# Shaping a minibinder against a Panacea domain protein

A phenylalanine sits just after a proline in a loop of the target, a Panacea domain-containing protein from Eggerthellaceae. The site extends from this loop across neighboring strands and helices, where nonpolar side chains lie among charged ones. The binder is a helical miniprotein of 70 residues.

Target sequence: MRKRGLSRVDYAVVRLNVLDEIAKEKTLDTGMRAFDSDRMRETVVYLARHVRDLYRTKLNKVLFYLDFAAYRDSGEGFTGLRYAKAPFGPVPDRFELLVAGLVDDEALALREQGDGQVIVAGRAEDPTCFSASDLSLLDAVCSFANGFASTSALSEFSHGERGWRETEVGGIISYGYAAHLLWAS

Starting binder: RESLDELMERYVRREFPGYDNDSEEFWTFYRFMFSQFKGPFQLLYDRENPRGFRSLLRFFREKFERYLRQ

Structure prediction before any mutation:
């Protein structure tokens, strides 16, 4: 039987270090929202229940579009995550370590599928975490993601984003680029 | 004492000899991945916690290998 997460040794220490390193200040790099780890957790649980075949690489793009659309539409992101330019697309800063913490919490599980890993919800989200407008945007981004034939198609779509193309690899993508977002939610 | 950066580059050169280690693309992937893990690695390295360090290193290696396969 597969254990939740990859290792239990020192994950509590690693998790606290990651949360302490993520800036809680409101900047253009956070979509003018302080990072909210509880809200991020419930967001990912919601997405895992509503997006088909939520590969870890698909989750990266879905979070990116959710946060950037929220900023474009209201001047405030959804989670307060920063997004880094990876060679293969935008990725939440510290993504692998944040997901490992959520698996350790049993909010999520990882399942091998094909040559990748699919995010599976470990429980239902806390419904009191989201306003009606939050849920409307969450449902819109889930519909957007579910409209792609594959994770590769969504990743290729994200390569057209000006913010990704104009940021150095490893650099943080400014939410200022949300004005150019290709998803017109 | 060897820096974390030196130790990790030595590890990567040893463990991935089948890749072109002089490749700009390979090192771009490495720099990205290490930047995502450096804080926790530095913490465990400074505390001289070899069990925790090896555990994190196994996790890092798995994720790095997945990125290289993309």
């Amino acid at each position: 039987m597969r254990k939740r997460g990859l290792s239990r040794v020192d994950y509590a220490v690693v998790r606290l270090n990651v949360l302490d390193e993520i800036a809680k200040e409101k900047t253009l790099d956070t979509g003018m929202r302080a990072f909210d780890s509880d809200r991020m957790r419930e967001t990912v649980v919601y997405l895992a229940r509503h997006v088909r075949d939520l590969y870890r690489t698909k989750l990266n793009k879905v979070l990116f579009y959710l946060d950037f659309a929220a900023y474009r539409d209201s001047g405030e992101g959804f989670t307060g995550l920063r997004y880094a330019k990876a060679p293969f697309g935008p990725v939440p800063d510290r993504f692998e370590l944040l997901v490992a913490g959520l698996v350790d919490d049993e909010a999520l599980a990882l399942r091998e599928q094909g040559d990748g890993q699919v995010i599976v919800a470990g429980r239902a989200e806390d419904p009191t975490c989201f306003s009606a407008s939050d849920l409307s945007l969450l449902d819109a981004v889930c519909s957007f993601a579910n409209g792609f034939a594959s994770t590769s198609a969504l990743s290729e779509f994200s390569h057209g984003e000006r913010g990704w193309r104009e940021t150095e690899v490893g650099g943080i993508i400014s939410y200022g680029y949300a004005a150019h977002l290709l998803w017109a939610s | 004492r060897e820096s974390l950066d030196e130790l990790m580059e030595r590890y990567v050169r040893r463990e991935f000899p089948g890749y072109d280690n002089d490749s700009e693309e390979f090192w771009t992937f490495y720099r990205f991945m290490f930047s995502q893990f450096k804080g926790p690695f530095q913490l465990l390295y400074d505390r001289e916690n070899p069990r925790g360090f090896r555990s994190l290193l196994r996790f890092f290696r798995e994720k790095f290998e997945r990125y290289l396969r993309q």

All structures and effects on binding here come from computer prediction, so treat them as plausible estimates that nobody has measured.

Initially, the binder's helix 2 lays T28 against target V169, F29 against P87, and F32 along K85, A86 and P87. Further on, binder Q36 hydrogen-bonds to target D93, while F37, P40 and L43 cover the target's helical surface around V13, V14, N17 and L97. From helix 3, binder F59 reaches target A100, K63 and R66 pair with target E96 and E112, and Y67 meets the loop phenylalanine, F88.

Each variant is compared with the template, meaning the best design up to that point. Replacements always refer to the binder.

## F29H

F29H is predicted to stabilize the complex. In helix 2, the original phenylalanine rests on target P87, whereas histidine touches both P87 and F88. A smaller, more polar ring may suit this loop by keeping a flat packing face while tolerating water at its edges. Binder L43 loses contact with target V13, but H29 is carried forward.

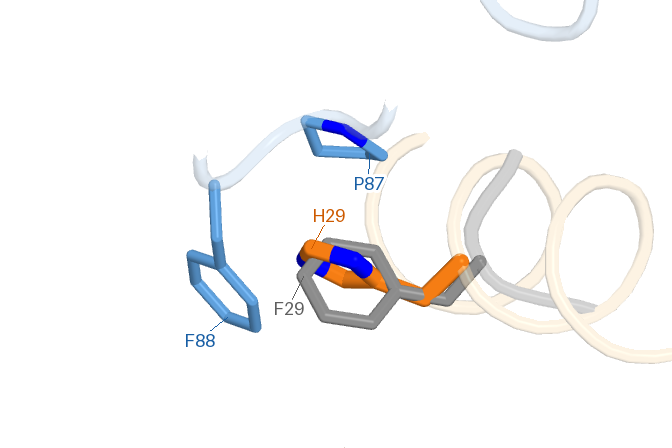
F29H beside target P87 and F88, with the old side chain in gray, the new one in orange and target residues in blue. Only one of the repeated predictions is pictured each time, with dashes for its possible hydrogen bonds; some don't hold up in repeat predictions, and the text doesn't count them.

## Q70M

With Q70M, the design scores below the template. The glutamine at the binder's C terminus lies against target F88, and methionine keeps that contact and adds T57. Binder Q36 and L56 also gain packing, on target D93 and L6. These additions do not explain the decline, and Q70 stays.

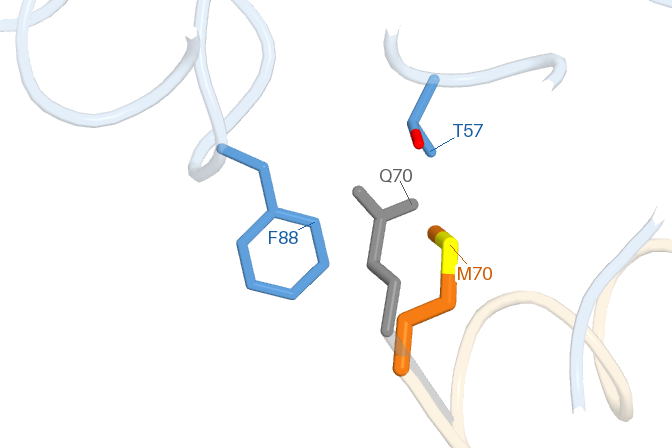
Q70M with target T57 and F88.

## S55L/Y67V

S55L/Y67V is predicted to destabilize the complex severely. Both positions are in helix 3. Serine only grazes target R2 and L6, while leucine packs against V9. Valine still touches target F88, as tyrosine does, but binder H29 loses that residue and F32 picks it up. Removing a broad ring beside F88 may unsettle the loop contacts, although either replacement could be responsible.

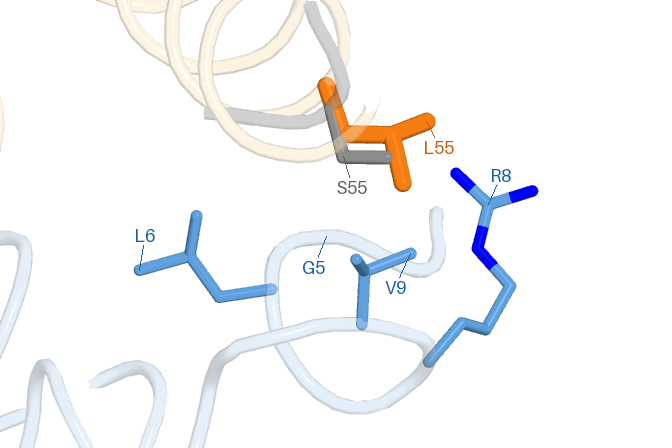
S55L with target G5, L6, R8 and V9.

## L43K

L43K scores about level with the template. Leucine in helix 2 packs against target N17, and lysine does the same, presumably through the hydrocarbon part of its chain. Elsewhere, binder S55 gains a hydrogen bond to target D10 and P40 loses L97. The position accepts a charge, but the template keeps leucine.

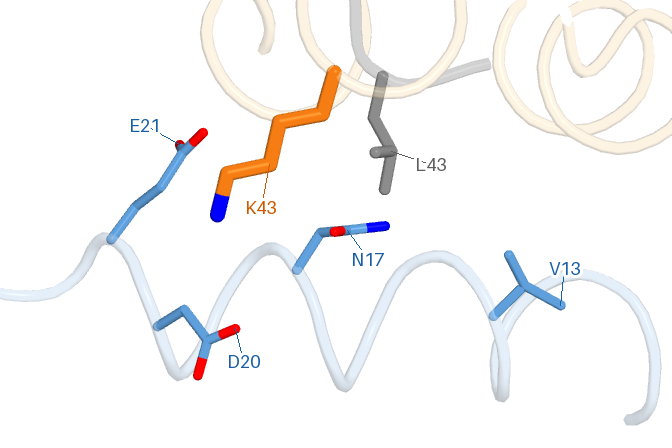
L43K near target V13, N17, D20 and E21.

## R66Q

The score is essentially unchanged by R66Q. Arginine in helix 3 forms a salt bridge with target E112 and lies along Q117, whereas glutamine only brushes target R56 and Q117. The bridge seems to add little overall, perhaps because the nearby target R56 offsets the attraction. R66 remains.

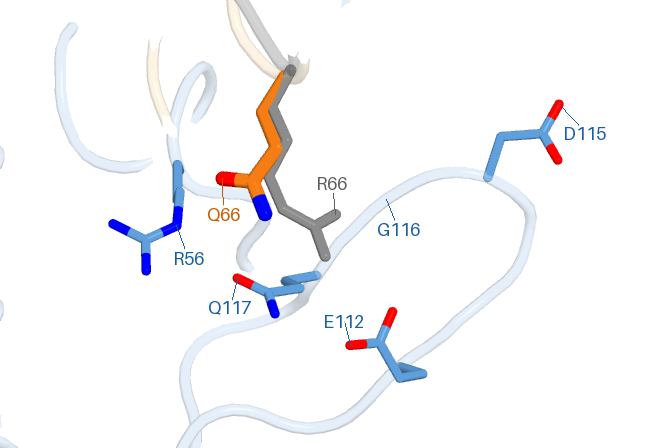
R66Q near target R56, E112 and Q117.

## P40V

P40V is neither superior nor inferior by the score. Proline in helix 2 contacts target V14 and L97, and valine contacts N17 instead. A compact nonpolar side chain apparently serves here with either set of partners. The template retains proline.

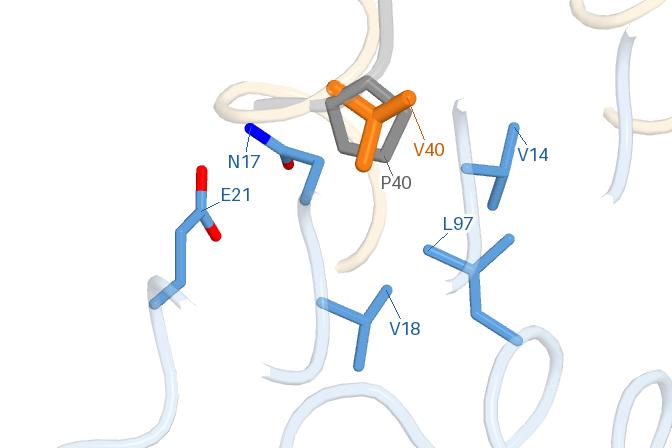
P40V among target V14, N17, E21 and L97.

## T28E

T28E makes no appreciable difference to the score. Threonine in helix 2 touches target V169, and the longer glutamate reaches P87 as well. Neither partner offers a complementary charge, which may be why the extra reach brings nothing. T28 is kept.

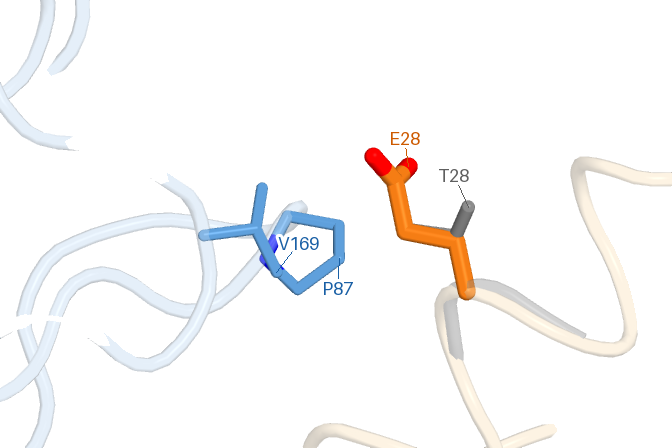
T28E with target P87 and V169.

## P40T/F59M/Q70T

P40T/F59M/Q70T scores far below the template. Threonine at 40 gives up proline's packing on target V14 and L97, and threonine at 70 barely reaches F88. In helix 3, methionine at 59 keeps target A100 but trades L97 for L6. Losing the phenylalanine ring over this nonpolar patch is a plausible cost, though all three positions change at once.

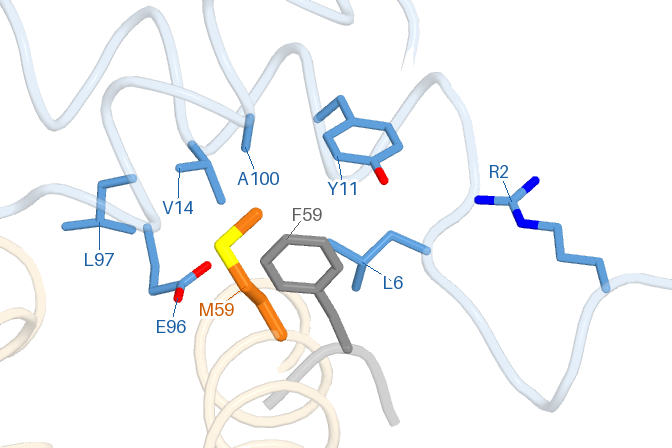
F59M near target L6, L97 and A100.

## L56K

L56K is predicted to destabilize the complex greatly. Leucine in helix 3 makes only glancing contact with target L6 and L97, yet with lysine the binder has no reliably predicted placement, so there are no new contacts to interpret. The likely problem is a charge in greasy surroundings, which could disturb the interface or the binder's own packing.

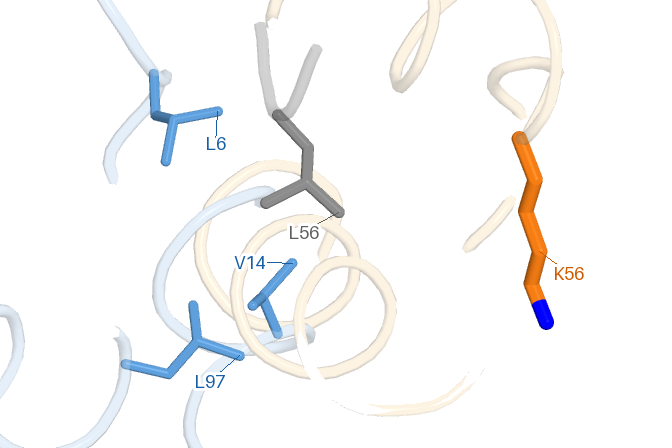
L56K laid onto the template's pose, with target L6, V14 and L97.

## L43H/F59Q/R66I

L43H/F59Q/R66I is far inferior by the score. Histidine at 43 loses the packing on target N17 and merely skims V13. Glutamine at 59 holds no consistent contact where phenylalanine covers target L97 and A100, and isoleucine at 66 drops the E112 salt bridge. New hydrogen bonds from binder S35 and R69 to target R94 and D115 do not compensate. Since R66Q loses the same bridge harmlessly, suspicion falls more on the uncovered nonpolar patch.

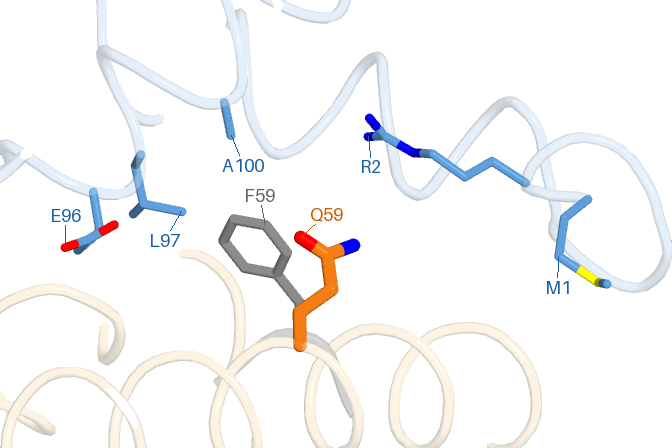
F59Q near target E96, L97 and A100.

## P40I/F59W/R66K

P40I/F59W/R66K also lands far below the template in score. Isoleucine at 40 keeps target V14 and swaps L97 for N17, while lysine at 66 fails to retain the E112 bridge. Tryptophan at 59 preserves target L97 and A100 and adds G5 and L6. Binder K63 gains a salt bridge with target E96 as F37 loses its packing there. The larger ring may shift the helices unfavorably, but this combination cannot establish that.

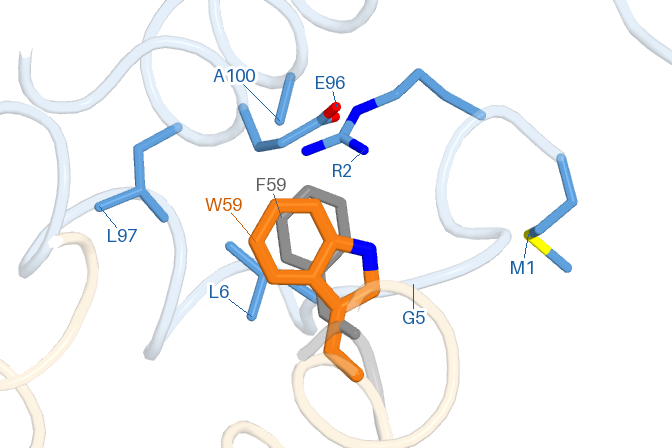
F59W with target G5, L6, L97 and A100.

## L44D/F59S

A large predicted destabilization follows from L44D/F59S. Leucine at 44, in helix 2, lightly touches target V14, and aspartate makes no lasting contact. Serine at 59 abandons target L97 and A100 and just grazes L6. Both replacements remove hydrophobic bulk facing nonpolar target residues, so both could contribute.

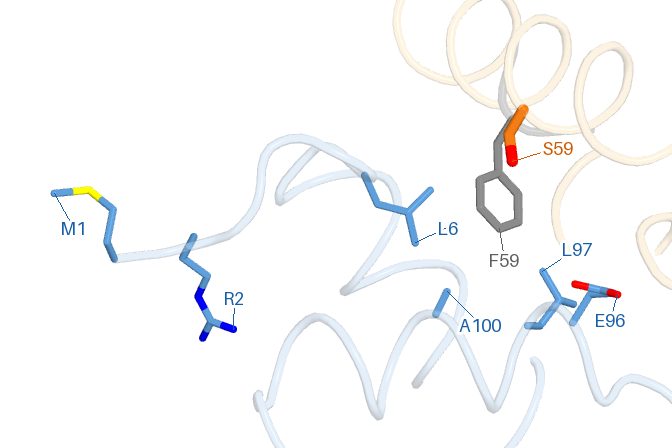
F59S near target L6, L97 and A100.

## L43M/Q70A

L43M/Q70A is inferior by the score. Methionine at 43 keeps leucine's contact with target N17 and adds V13, while alanine at 70 is too short to retain much of glutamine's contact with F88. That loss may matter, and Q70M also hints that glutamine suits the terminus, but neither replacement here is tested alone.

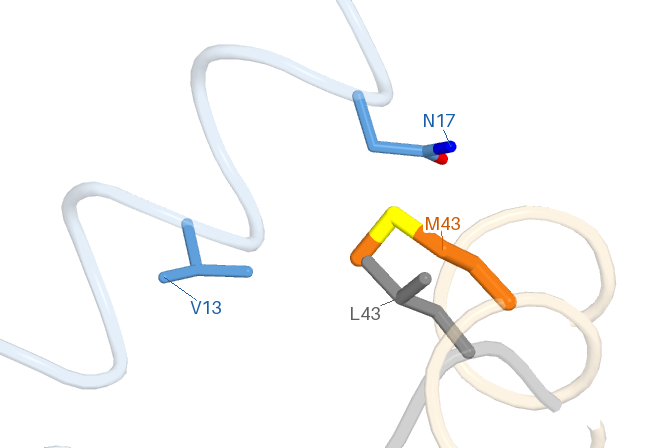
L43M with target V13 and N17.

## F32Y/F59I/K63I

For F32Y/F59I/K63I, the prediction is a much less stable complex. Tyrosine at 32 keeps target A86, P87 and V91 but loses K85. Isoleucine at 59 touches target L6 in place of L97 and A100. Isoleucine at 63 still packs on target E96 and removes the positive charge near target R56. Any relief from that repulsion is outweighed, possibly by the loss of F59, although the other replacements could also hurt.

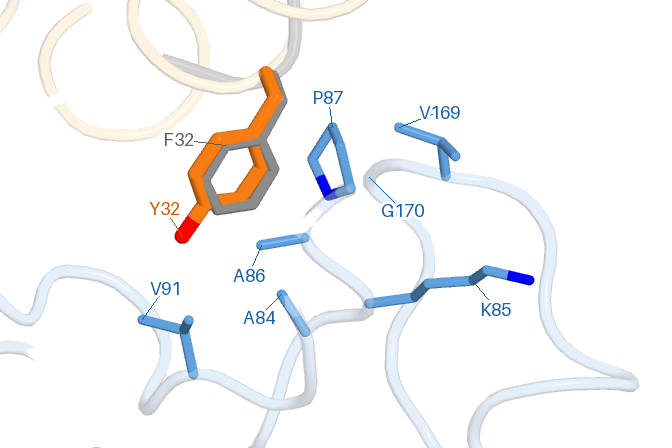
F32Y with target K85, A86, P87 and V91.

## R51S/L56F/R58E

R51S/L56F/R58E scores above the template. All three positions are in helix 3. The arginines at 51 and 58 barely reach target D10 and R2, respectively, and their replacements make no steady contact. Phenylalanine at 56 turns leucine's marginal contacts into packing against target L6, V14 and L97, and binder L43 regains V13.

Better filling of this nonpolar patch is the most natural inference, and it agrees with the L56K result, though L56F is not isolated. All three replacements enter the template.

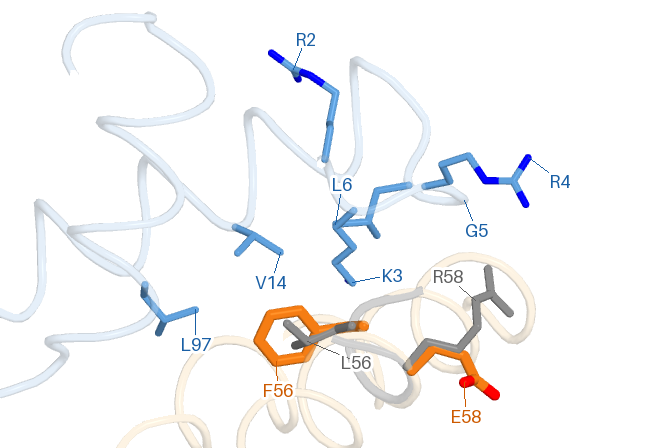
L56F and R58E near target R2, L6, V14 and L97.

## L44V/S55P/K63F

L44V/S55P/K63F is predicted to destabilize the complex substantially. Valine at 44 loses leucine's packing on target V14. In this template, binder S55 packs on target G5 and L6 and hydrogen-bonds to the G5 backbone. Proline loses that bond, hardly touches either residue, and may distort helix 3.

Phenylalanine at 63 replaces a repulsive approach to target R56 with packing on target R56 and E96. However, binder P40, L43 and N49 lose their contacts with target V14, V13 and D10, suggesting a broader loosening that no single replacement can be blamed for.

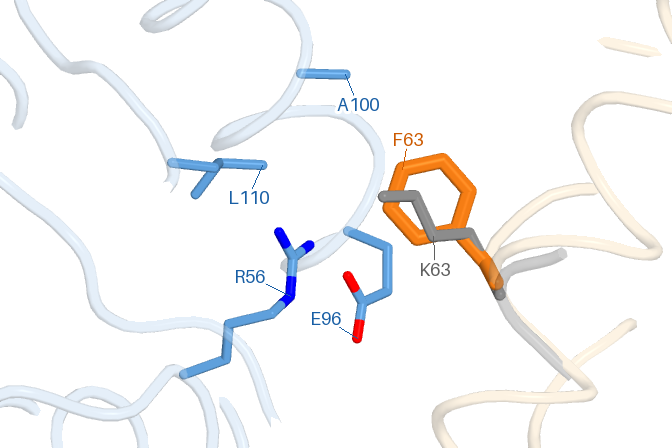
K63F near target R56, E96 and A100.

## L43K/E58R

L43K/E58R is superior by the score. Lysine at 43 exchanges leucine's packing on target V13 and N17 for a salt bridge with E21. The restored arginine at 58 packs on target V9, where glutamate has no steady partner.

The binder also appears to settle differently. Its F32 gains target G170, L44 gains L16, and P40 moves from V14 to E21, while the hydrogen bonds from binder N49 and S55 disappear. L43K alone is neutral on the earlier template, where it forms no bridge, so the gain may depend on R58, on the changed background, or on both. The pair is carried forward.

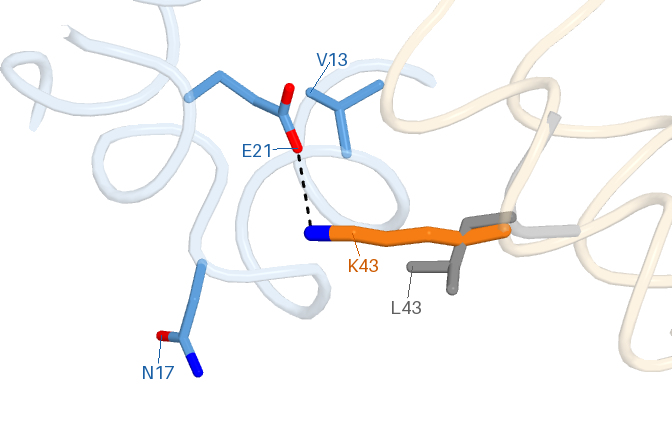
L43K with target V13, N17 and E21.

## R14E

R14E scores below the template. This binder position lies in helix 1, and neither side chain holds a contact with the target. Even so, binder K43 switches its salt bridge from target E21 to D20, P40 moves from E21 to N17, and F32 trades G170 for V91. The charge reversal may act indirectly through the binder's structure, but the contacts leave the cause open. R14 stays.

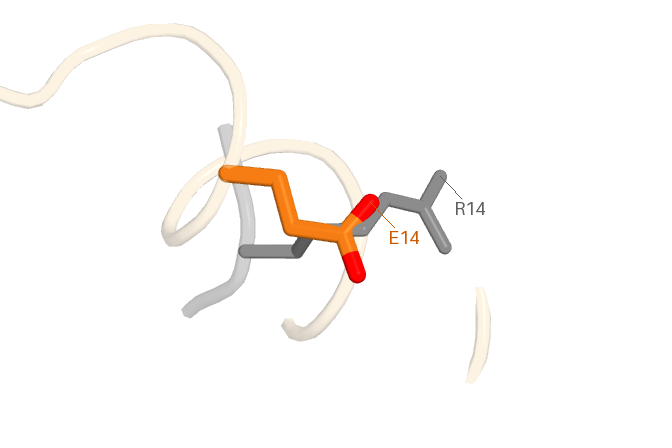
R14E, with no target residue close enough to be drawn.

## The resulting design

The best design overall is the L43K/E58R variant, which differs from the start by F29H/L43K/R51S/L56F, position 58 having returned to arginine. It scores far above the starting binder, and its interface is predicted with confidence.

Final binder: RESLDELMERYVRREFPGYDNDSEEFWTHYRFMFSQFKGPFQKLYDRENPSGFRSFLRFFREKFERYLRQ

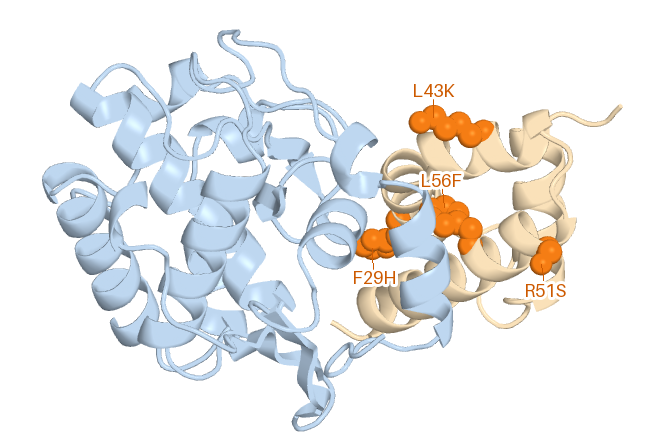
The final complex, with the target in pale blue, the binder in pale orange and side chains that differ from the start as orange spheres.

## What this target wants from a binder

The predictions favor aromatic coverage of the target's nonpolar helical patch. Binder F56 packs on target V13, L16 and L97, and F59 on V9, V13 and A100, supported by binder F37, L44 and a compact residue at 40. Every variant that replaces F59 scores far lower, though always in combination with other replacements.

At the target's P87 and F88 loop, they favor histidine at binder position 29, with F32, Y67 and Q70 retained around it. Binder Q36 supplies a hydrogen bond to target D93. Around the rim, lysine at 43 opposite target E21 and arginine at 58 against V9 are favored together, while positions 28 and 66 tolerate the polar alternatives tried.

The predictions argue against lysine at 56, methionine at 70 and glutamate at 14, and more tentatively against shrinking L44 or Y67 or putting proline at 55. Extra contacts alone do not reliably raise predicted stability, so give priority to hydrophobic side chains that fit the central patch, and keep charges at its edges.